# A minibinder against an F-box associated domain

The surface this binder covers is a largely hydrophobic stretch of β-strands and adjoining loops on an F-box associated domain-containing protein from fabids. The binder, 93 residues long, meets it with a helix and a β-sheet.

Target sequence: MPVICNGAIHFISDCYSYLTEDSTYFRPYIMSHGITNGNDEDESVETKFLRVPKEARRGSHDDSCHMNIFKWGEVVGYQTICLVRLRKRVFTVWILTNYESSSWRRFMKVRVKGMGLVEQNPVIKGFTVLNGDLVFATKKKIIFVHAKLVPKVCVLIFN

Starting binder sequence: MSFDLDDLEDFDDSSSSSGEGYVVRTSSSDEPKKLDSYDDFKDDLKKVVDEYSSDPSSSLSVSFYSDDDYSYLVVRLSSSSGSSARFSARIKN

Predicted starting complex, target first:
């Protein structure tokens, strides 16, 4: 999901190996593309890369690993990039705390069994943010994560 | 992921004055039901999914879409008995 923050649009990608000749070990990454404000037609658009949290890079090649970026201003209290990962039934959210250094703080980490996911390798259709909920789906379930006080609300939809 | 043009049909005539929308279609009715809020949408979705989940022949399909202005959630439910339901939400980004 594209995220607009700090005058740029951001995307998460696993194509880092084509953008650097050094290593495939830096994927996934966040690509940042500057947004021209239109005041100066000669102003160049700059592409930058943000590193994801070190923990999020481990096992990122696993078929059961799903990641996305989003803004969660209603929960975080300010505008920044958040990263979600669902891997091996662990749901983790990080908040970007320093844009220039790609510094992250882990916001939450929960085992999804308490959210009603009992499948060992669920197929994830994707993630979205709806009205302050982080929403994702499996083959049989739709999970709404509402992060106030106890930052999970599971709507178990299907058994 | 396949794109289904019918998923967004409830919002085809949207305008800049059109805001959030929550629509339910069922096999028992020809007319869509418009819900007033996101919370009503979640509550009704939960009830209907609980009804379908009691039938092991039931299936669930979930699709996410987005454009510059809106994010969309479409949930389709069906059973071998012929029952079906579609829950569609459009929420401003």
């Amino acid at each position: 999901m594209p995220v607009i923050c700090n005058g740029a649009i951001h995307f998460i990608s696993d194509c880092y190996s084509y953008l650097t000749e050094d290593s495939t070990y830096f994927r996934p990454y966040i690509m940042s593309h500057g947004i021209t404000n239109g005041n100066d037609e000669d102003e160049s658009v700059e592409t930058k890369f943000l590193r994801v949290p070190k923990e999020a890079r481990r096992g990122s090649h696993d078929d059961s690993c799903h990641m996305n970026i989003f803004k969660w201003g209603e929960v975080v209290g300010y505008q920044t990039i958040c990263l979600v990962r669902l891997r091996k039934r662990v749901f983790t959210v990080w908040i970007l705390t320093n844009y220039e250094s790609s510094s992250w703080r882990r916001f939450m980490k929960v085992r999804v069994k308490g959210m009603g996911l009992v499948e060992q390798n669920p197929v994830i259709k994707g993630f979205t943010v709806l009205n302050g909920d982080l929403v994702f789906a499996t083959k049989k379930k739709i999970i709404f994560v509402h992060a106030k006080l106890v930052p999970k609300v599971c709507v178990l939809i299907f058994n | 992921m396949s794109f289904d043009l019918d998923d967004l049909e409830d919002f085809d005539d949207s305008s800049s004055s059109s805001g959030e929308g929550y629509v339910v279609r069922t096999s028992s009715s020809d007319e869509p039901k418009k819900l007033d809020s996101y919370d009503d949408f979640k509550d009704d979705l939960k009830k209907v999914v609980d009804e379908y989940s009691s039938d092991p022949s039931s299936s669930l399909s979930v699709s996410f879409y987005s454009d510059d202005d809106y994010s969309y959630l479409v949930v389709r439910l069906s059973s071998s008995s012929g029952s079906s339901a579609r829950f569609s939400a459009r929420i401003k980004n």

At the start, the binder's helix 2 runs from target L130 and D133 toward F158, while its sheet covers target T128, A137 and I142. Nothing here is measured: structures and outcomes alike come from prediction. Mutations always refer to the binder, and each mutant is built on and compared with the best design so far.

## Helix 2

In the K42A mutant, binding is predicted to be weaker than in the starting design. Binder K42 forms a salt bridge with target D133 and lies against F144. Alanine has neither the charge nor the reach for this, which probably explains why the mutant finds no reliable placement.

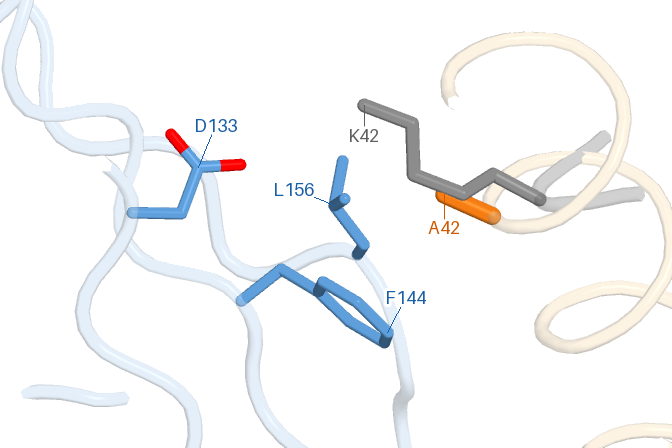
K42A near target D133 and F144, with the old side chain in gray, the new one in orange and target residues in blue. The close-ups each come from a single predicted structure, whose polar contacts are dashed; some don't hold up in repeat predictions, and the text doesn't count them.

If D50N is introduced, the prediction is essentially unchanged. Binder D50 only grazes target I157, and asparagine makes no lasting contact, so this charge appears to matter little.

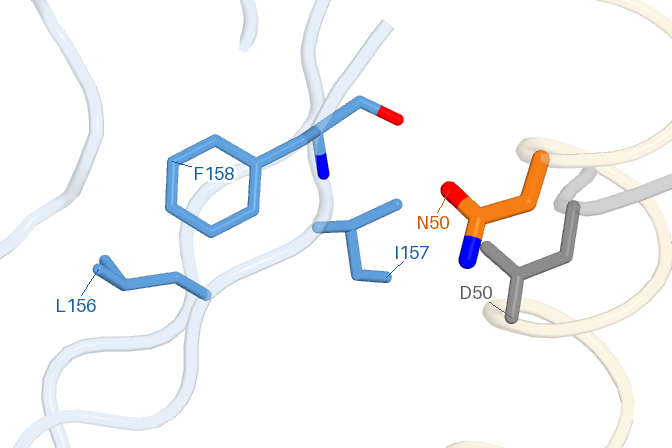
D50N beside target L156, I157 and F158.

With Y38T, Y52S and I91V together, the binder is expected to hold more loosely, and its position becomes uncertain. Binder Y38 lies against target L130, N131 and F144 and hydrogen-bonds to D133 and the L130 backbone. Binder Y52 skims target F158, and I91 rests on L130. All the replacements are smaller; Y38 has most to lose, but its effect is not isolated.

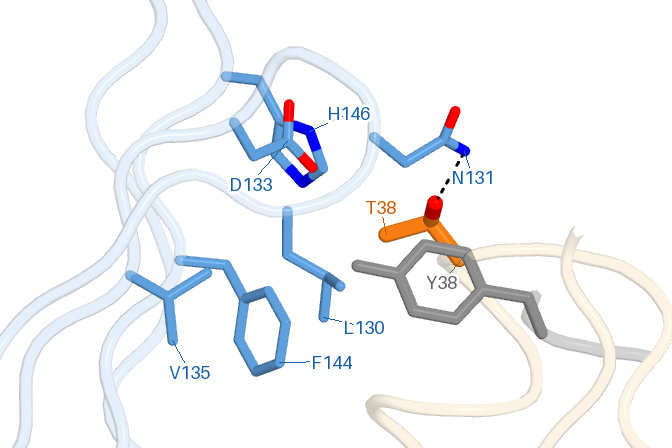
Y38T near target L130, N131, D133 and F144.

Y38D behaves as a poorer binder in the model, again without a settled position. This mutation does isolate the tyrosine. Aspartate removes the ring and brings a negative charge near target D133, and either could be responsible.

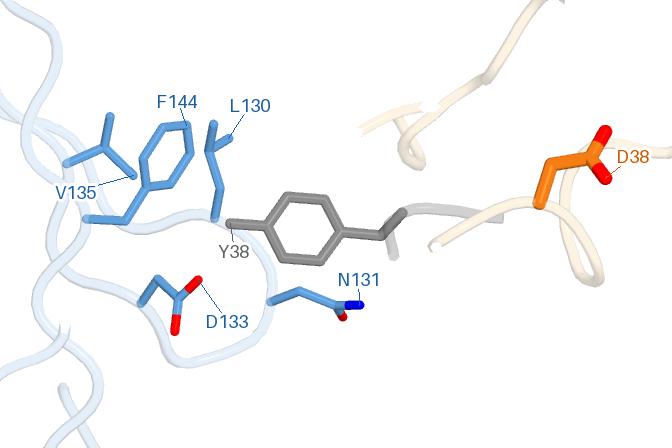
Y38D, laid onto the earlier design's pose, near target L130, D133 and F144.

The S53T mutant is predicted to bind about as well as before. Binder S53 touches target F158, whereas threonine keeps no steady contact, and binder F64 loses target A137. Neither contact seems decisive here.

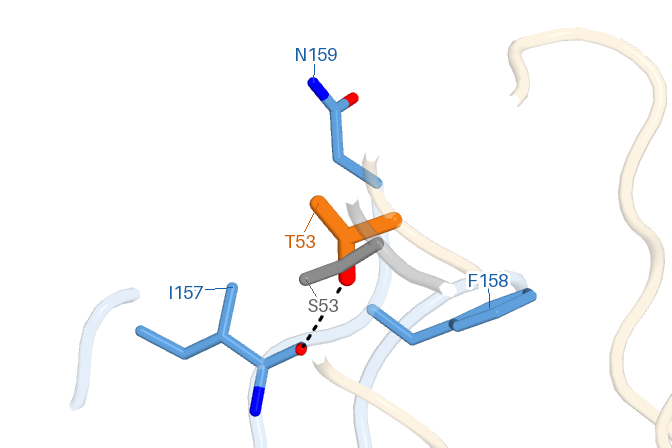
S53T beside target I157, F158 and N159.

## Strand 2 and its neighbours

In the S66Q mutant, computed binding is far stronger. Binder S66, on strand 2, has no lasting contact, but glutamine reaches target M1, F70 and K71 and hydrogen-bonds to the K71 backbone. A longer side chain with a polar tip seems to suit this edge of the site. Elsewhere, binder L45 gains target F144, binder N93 forms a backbone hydrogen bond with target E74, and binder F64 trades target F136 for F127. S66Q is carried forward.

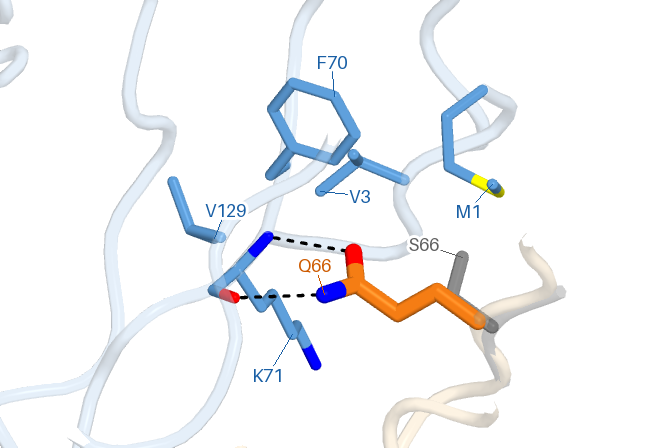
S66Q near target M1, F70 and K71, with the old binder laid onto the new pose.

If V48K, S58A and L60M are introduced, predicted binding falls sharply. Binder position 48 stays clear of the target, A58 still touches target F158, and M60 keeps leucine's contacts with target I142 and F158. Binder S53 gains a hydrogen bond to the target N159 backbone, but helix residues L45, V49 and Y52 lose target F144, L156 and F158, respectively. The helix may sit less well, though the mutated residues' own contacts do not explain the drop.

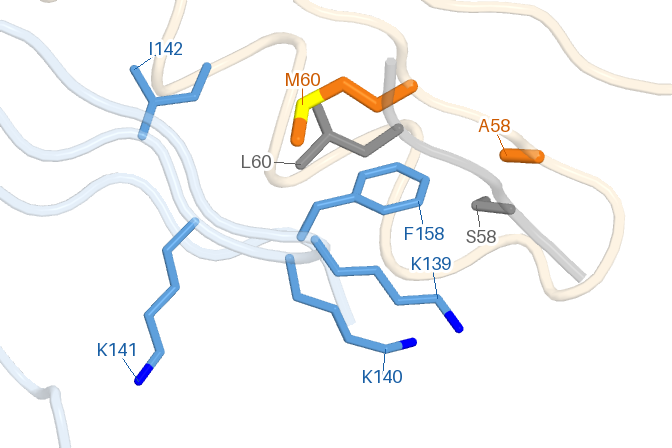
L60M and S58A near target I142 and F158.

With Y38F, Y65R and L73Q, the modelled hold is much looser and no dependable placement emerges. Phenylalanine lacks the hydroxyl with which binder Y38 bonds to target D133. Glutamine puts a polar group where binder L73 meets target L130 and F144, while binder Y65 only brushes target M1. The first two changes are plausible causes, but cannot be separated.

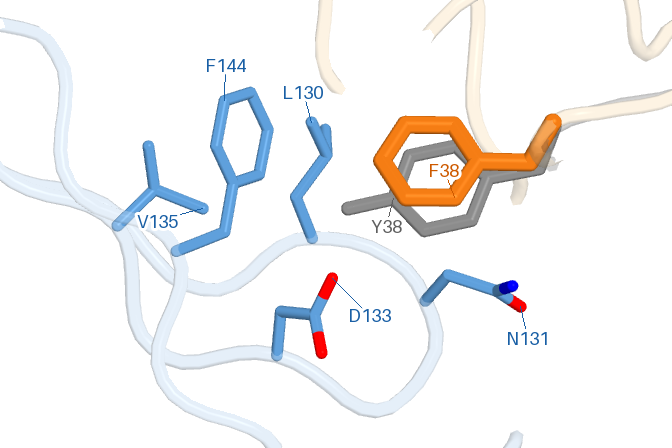
Y38F, laid onto the earlier design's pose, near target L130, D133 and F144.

The mutant combining D13K, L60M and S71N behaves as an improved binder in the prediction. Binder position 13, in helix 1, remains out of contact, and M60 again covers target I142 and F158. On strand 3, binder S71 only grazes target V129 and L130, whereas asparagine hydrogen-bonds to the V129 backbone.

Binder S53 and D68 also gain hydrogen bonds to the backbones of target N159 and K71, respectively, while binder Q66 loses its bond to K71. N71 is a tempting explanation, but no mutant tests it alone, and L60M has now accompanied both a loss and a gain. All three mutations are carried forward.

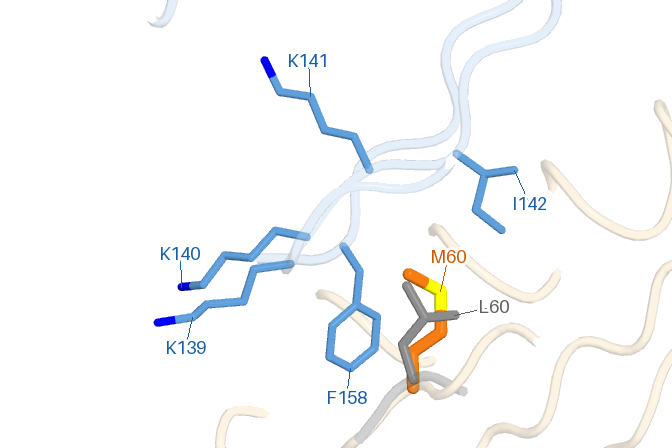
L60M near target K140, I142 and F158.

The E20N, S59V and F64L mutant is predicted to bind far worse. Binder E20 and S59 give up only glancing contacts with target N131 and F158. Binder F64, however, spreads over target G126, F127, T128, V135, F136 and A137, and leucine retains just T128. Losing the broad ring is the likeliest cause, although it is not isolated. Binder Q66, D68 and N93 also lose contacts.

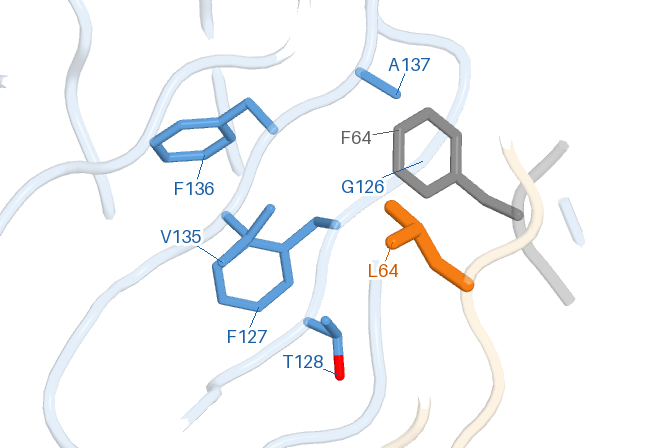
F64L beside target G126 to T128 and V135 to A137.

## Where helix and sheet meet the target together

In the mutant carrying Y38R, M60L and L77P, expected binding is far weaker, with no trustworthy placement. Arginine could pair with target D133, but cannot reproduce the ring of binder Y38 against target L130. M60L restores the starting residue. Proline replaces binder L77, which touches target F158, and removes a backbone NH, possibly disrupting strand 3. The blame cannot be apportioned.

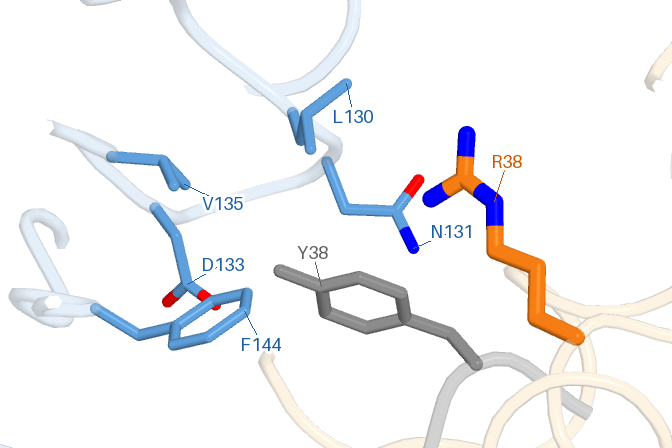
Y38R, laid onto the earlier design's pose, near target L130, N131 and D133.

If Y52F, V62W and I91L are introduced, predicted binding declines. Binder V62 fits against target A137 and I142; tryptophan keeps A137 but leaves I142 for G126, F127 and T128. Binder F52 loses the tyrosine's faint touch on target F158, and L91 keeps target L130 and N131. The whole binder shifts: helix 2 gains contacts at target L130, I142 and F144 but loses others at L156 and F158. The bulky tryptophan may be forcing that move.

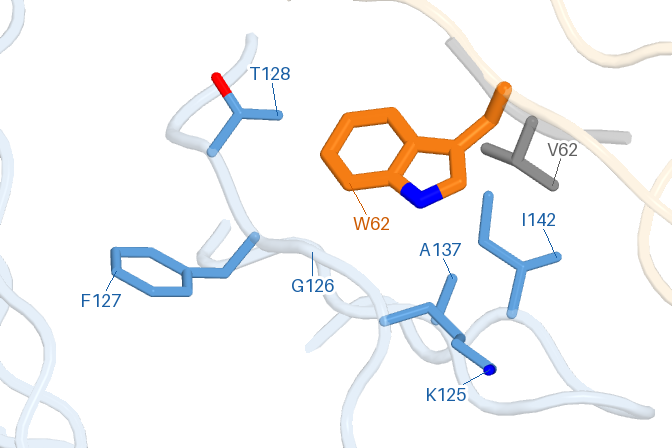
V62W near target G126, F127, T128, A137 and I142.

With K42E, L45I and I91L, the computed hold is far looser and the binder's position is unresolved. Glutamate turns the salt bridge between binder K42 and target D133 into a likely repulsion, consistent with the K42A result. The other mutations reshape hydrophobic side chains touching target L156 (binder L45) and target L130 and N131 (binder I91), and may contribute.

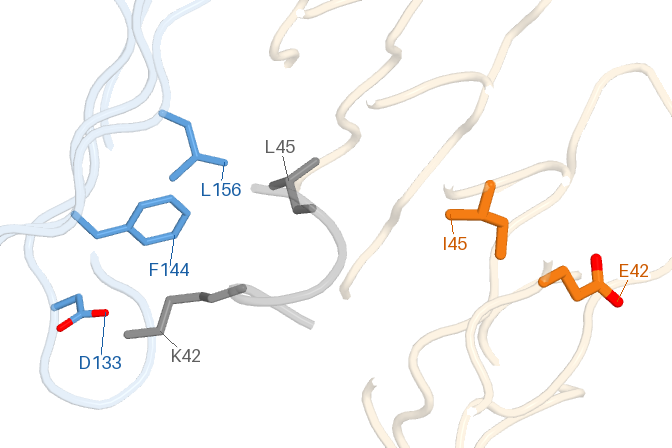
K42E and L45I, laid onto the earlier design's pose, near target D133, F144 and L156.

## The rim and centre of the sheet

I91T behaves in the model much like the best design so far, and is not kept. Threonine, on strand 4, preserves the contacts with target L130 and N131 and adds a hydrogen bond to the N131 backbone, while binder N71 settles against target V129. The new bond may merely offset the smaller hydrophobic surface.

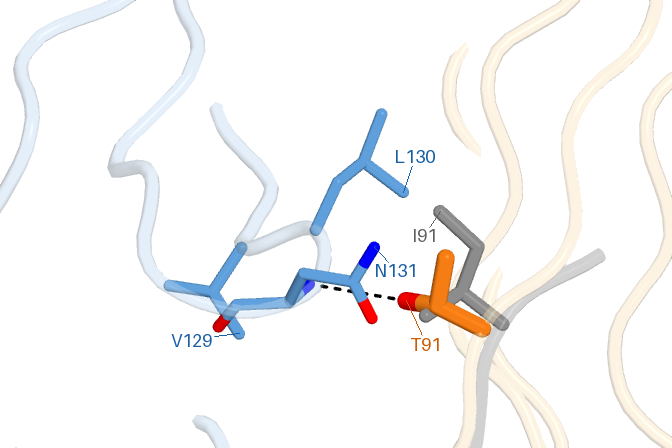
I91T beside target V129, L130 and N131.

The Q66F, D68Y and I91M mutant is predicted to bind much worse, with no clear placement. Binder Q66 lies against target M1 and F70, and binder D68 touches target I4 and makes a backbone hydrogen bond with K71. Aromatic rings may crowd this edge, though methionine at binder position 91, beside target L130 and N131, could also play a part.

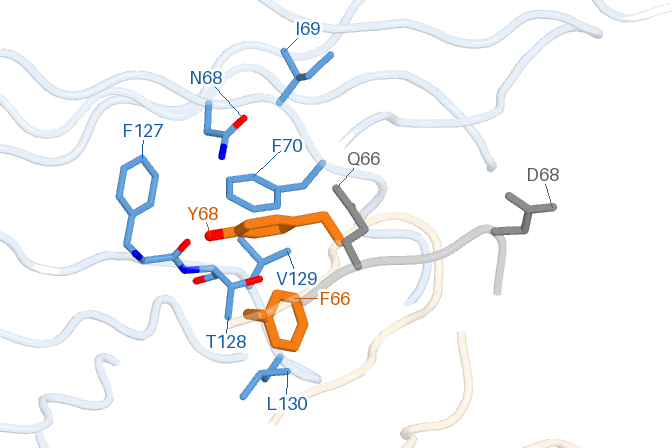
Q66F and D68Y, laid onto the earlier design's pose, near target I69, F70 and T128.

In the mutant with L45I, V62L and N71L, modelled binding is far weaker and the placement unreliable. Leucine cannot make the side-chain hydrogen bond from binder N71 to the target V129 backbone. It also adds bulk at binder position 62, against target A137 and I142, while isoleucine alters the shape facing target L156. Any of these could matter.

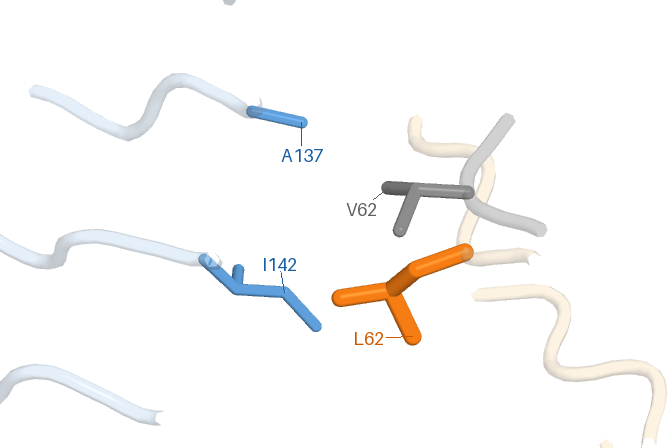
V62L, laid onto the earlier design's pose, near target A137 and I142.

## The whole interface

The best design overall carries D13K, L60M, S66Q and S71N. It is predicted to bind far better than the starting design, with a confidently modelled interface.

Final binder sequence: MSFDLDDLEDFDKSSSSSGEGYVVRTSSSDEPKKLDSYDDFKDDLKKVVDEYSSDPSSSMSVSFYQDDDYNYLVVRLSSSSGSSARFSARIKN

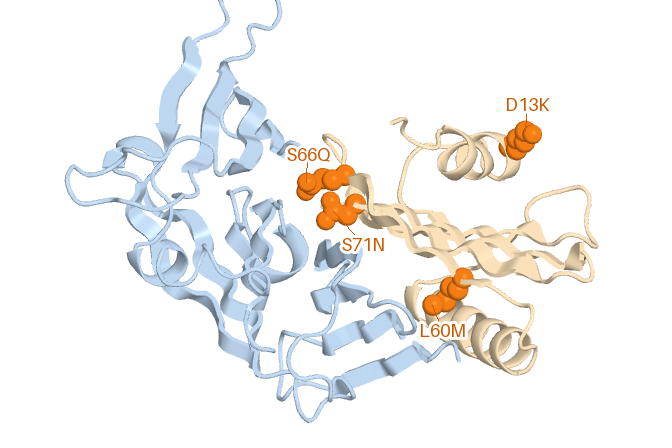
The final complex, with the target in pale blue, the binder in pale orange and side chains that differ from the start as orange spheres.

The predictions favor a binder that meets target D133 with both a lysine at position 42 and a tyrosine at 38, its ring lying against target L130. They also favor glutamine over serine at binder position 66, reaching target M1 and F70. Single mutations support each of these choices.

On the less direct evidence of combined mutations, the binder's sheet does best with a broad phenylalanine at 64, a compact valine at 62 over target A137 and I142, leucine at 73, and asparagine at 71 for the target V129 backbone. Binder L45, V49, M60 and L77 complete the hydrophobic cover of target L156 and F158. Modest substitutions at binder positions 50, 53 and 91 can be tolerated.

The predictions argue against acidic residues facing target D133 and against shortening binder K42. More tentatively, they disfavor shrinking binder F64, enlarging V62, placing rings at 66 and 68, or putting proline in strand 3.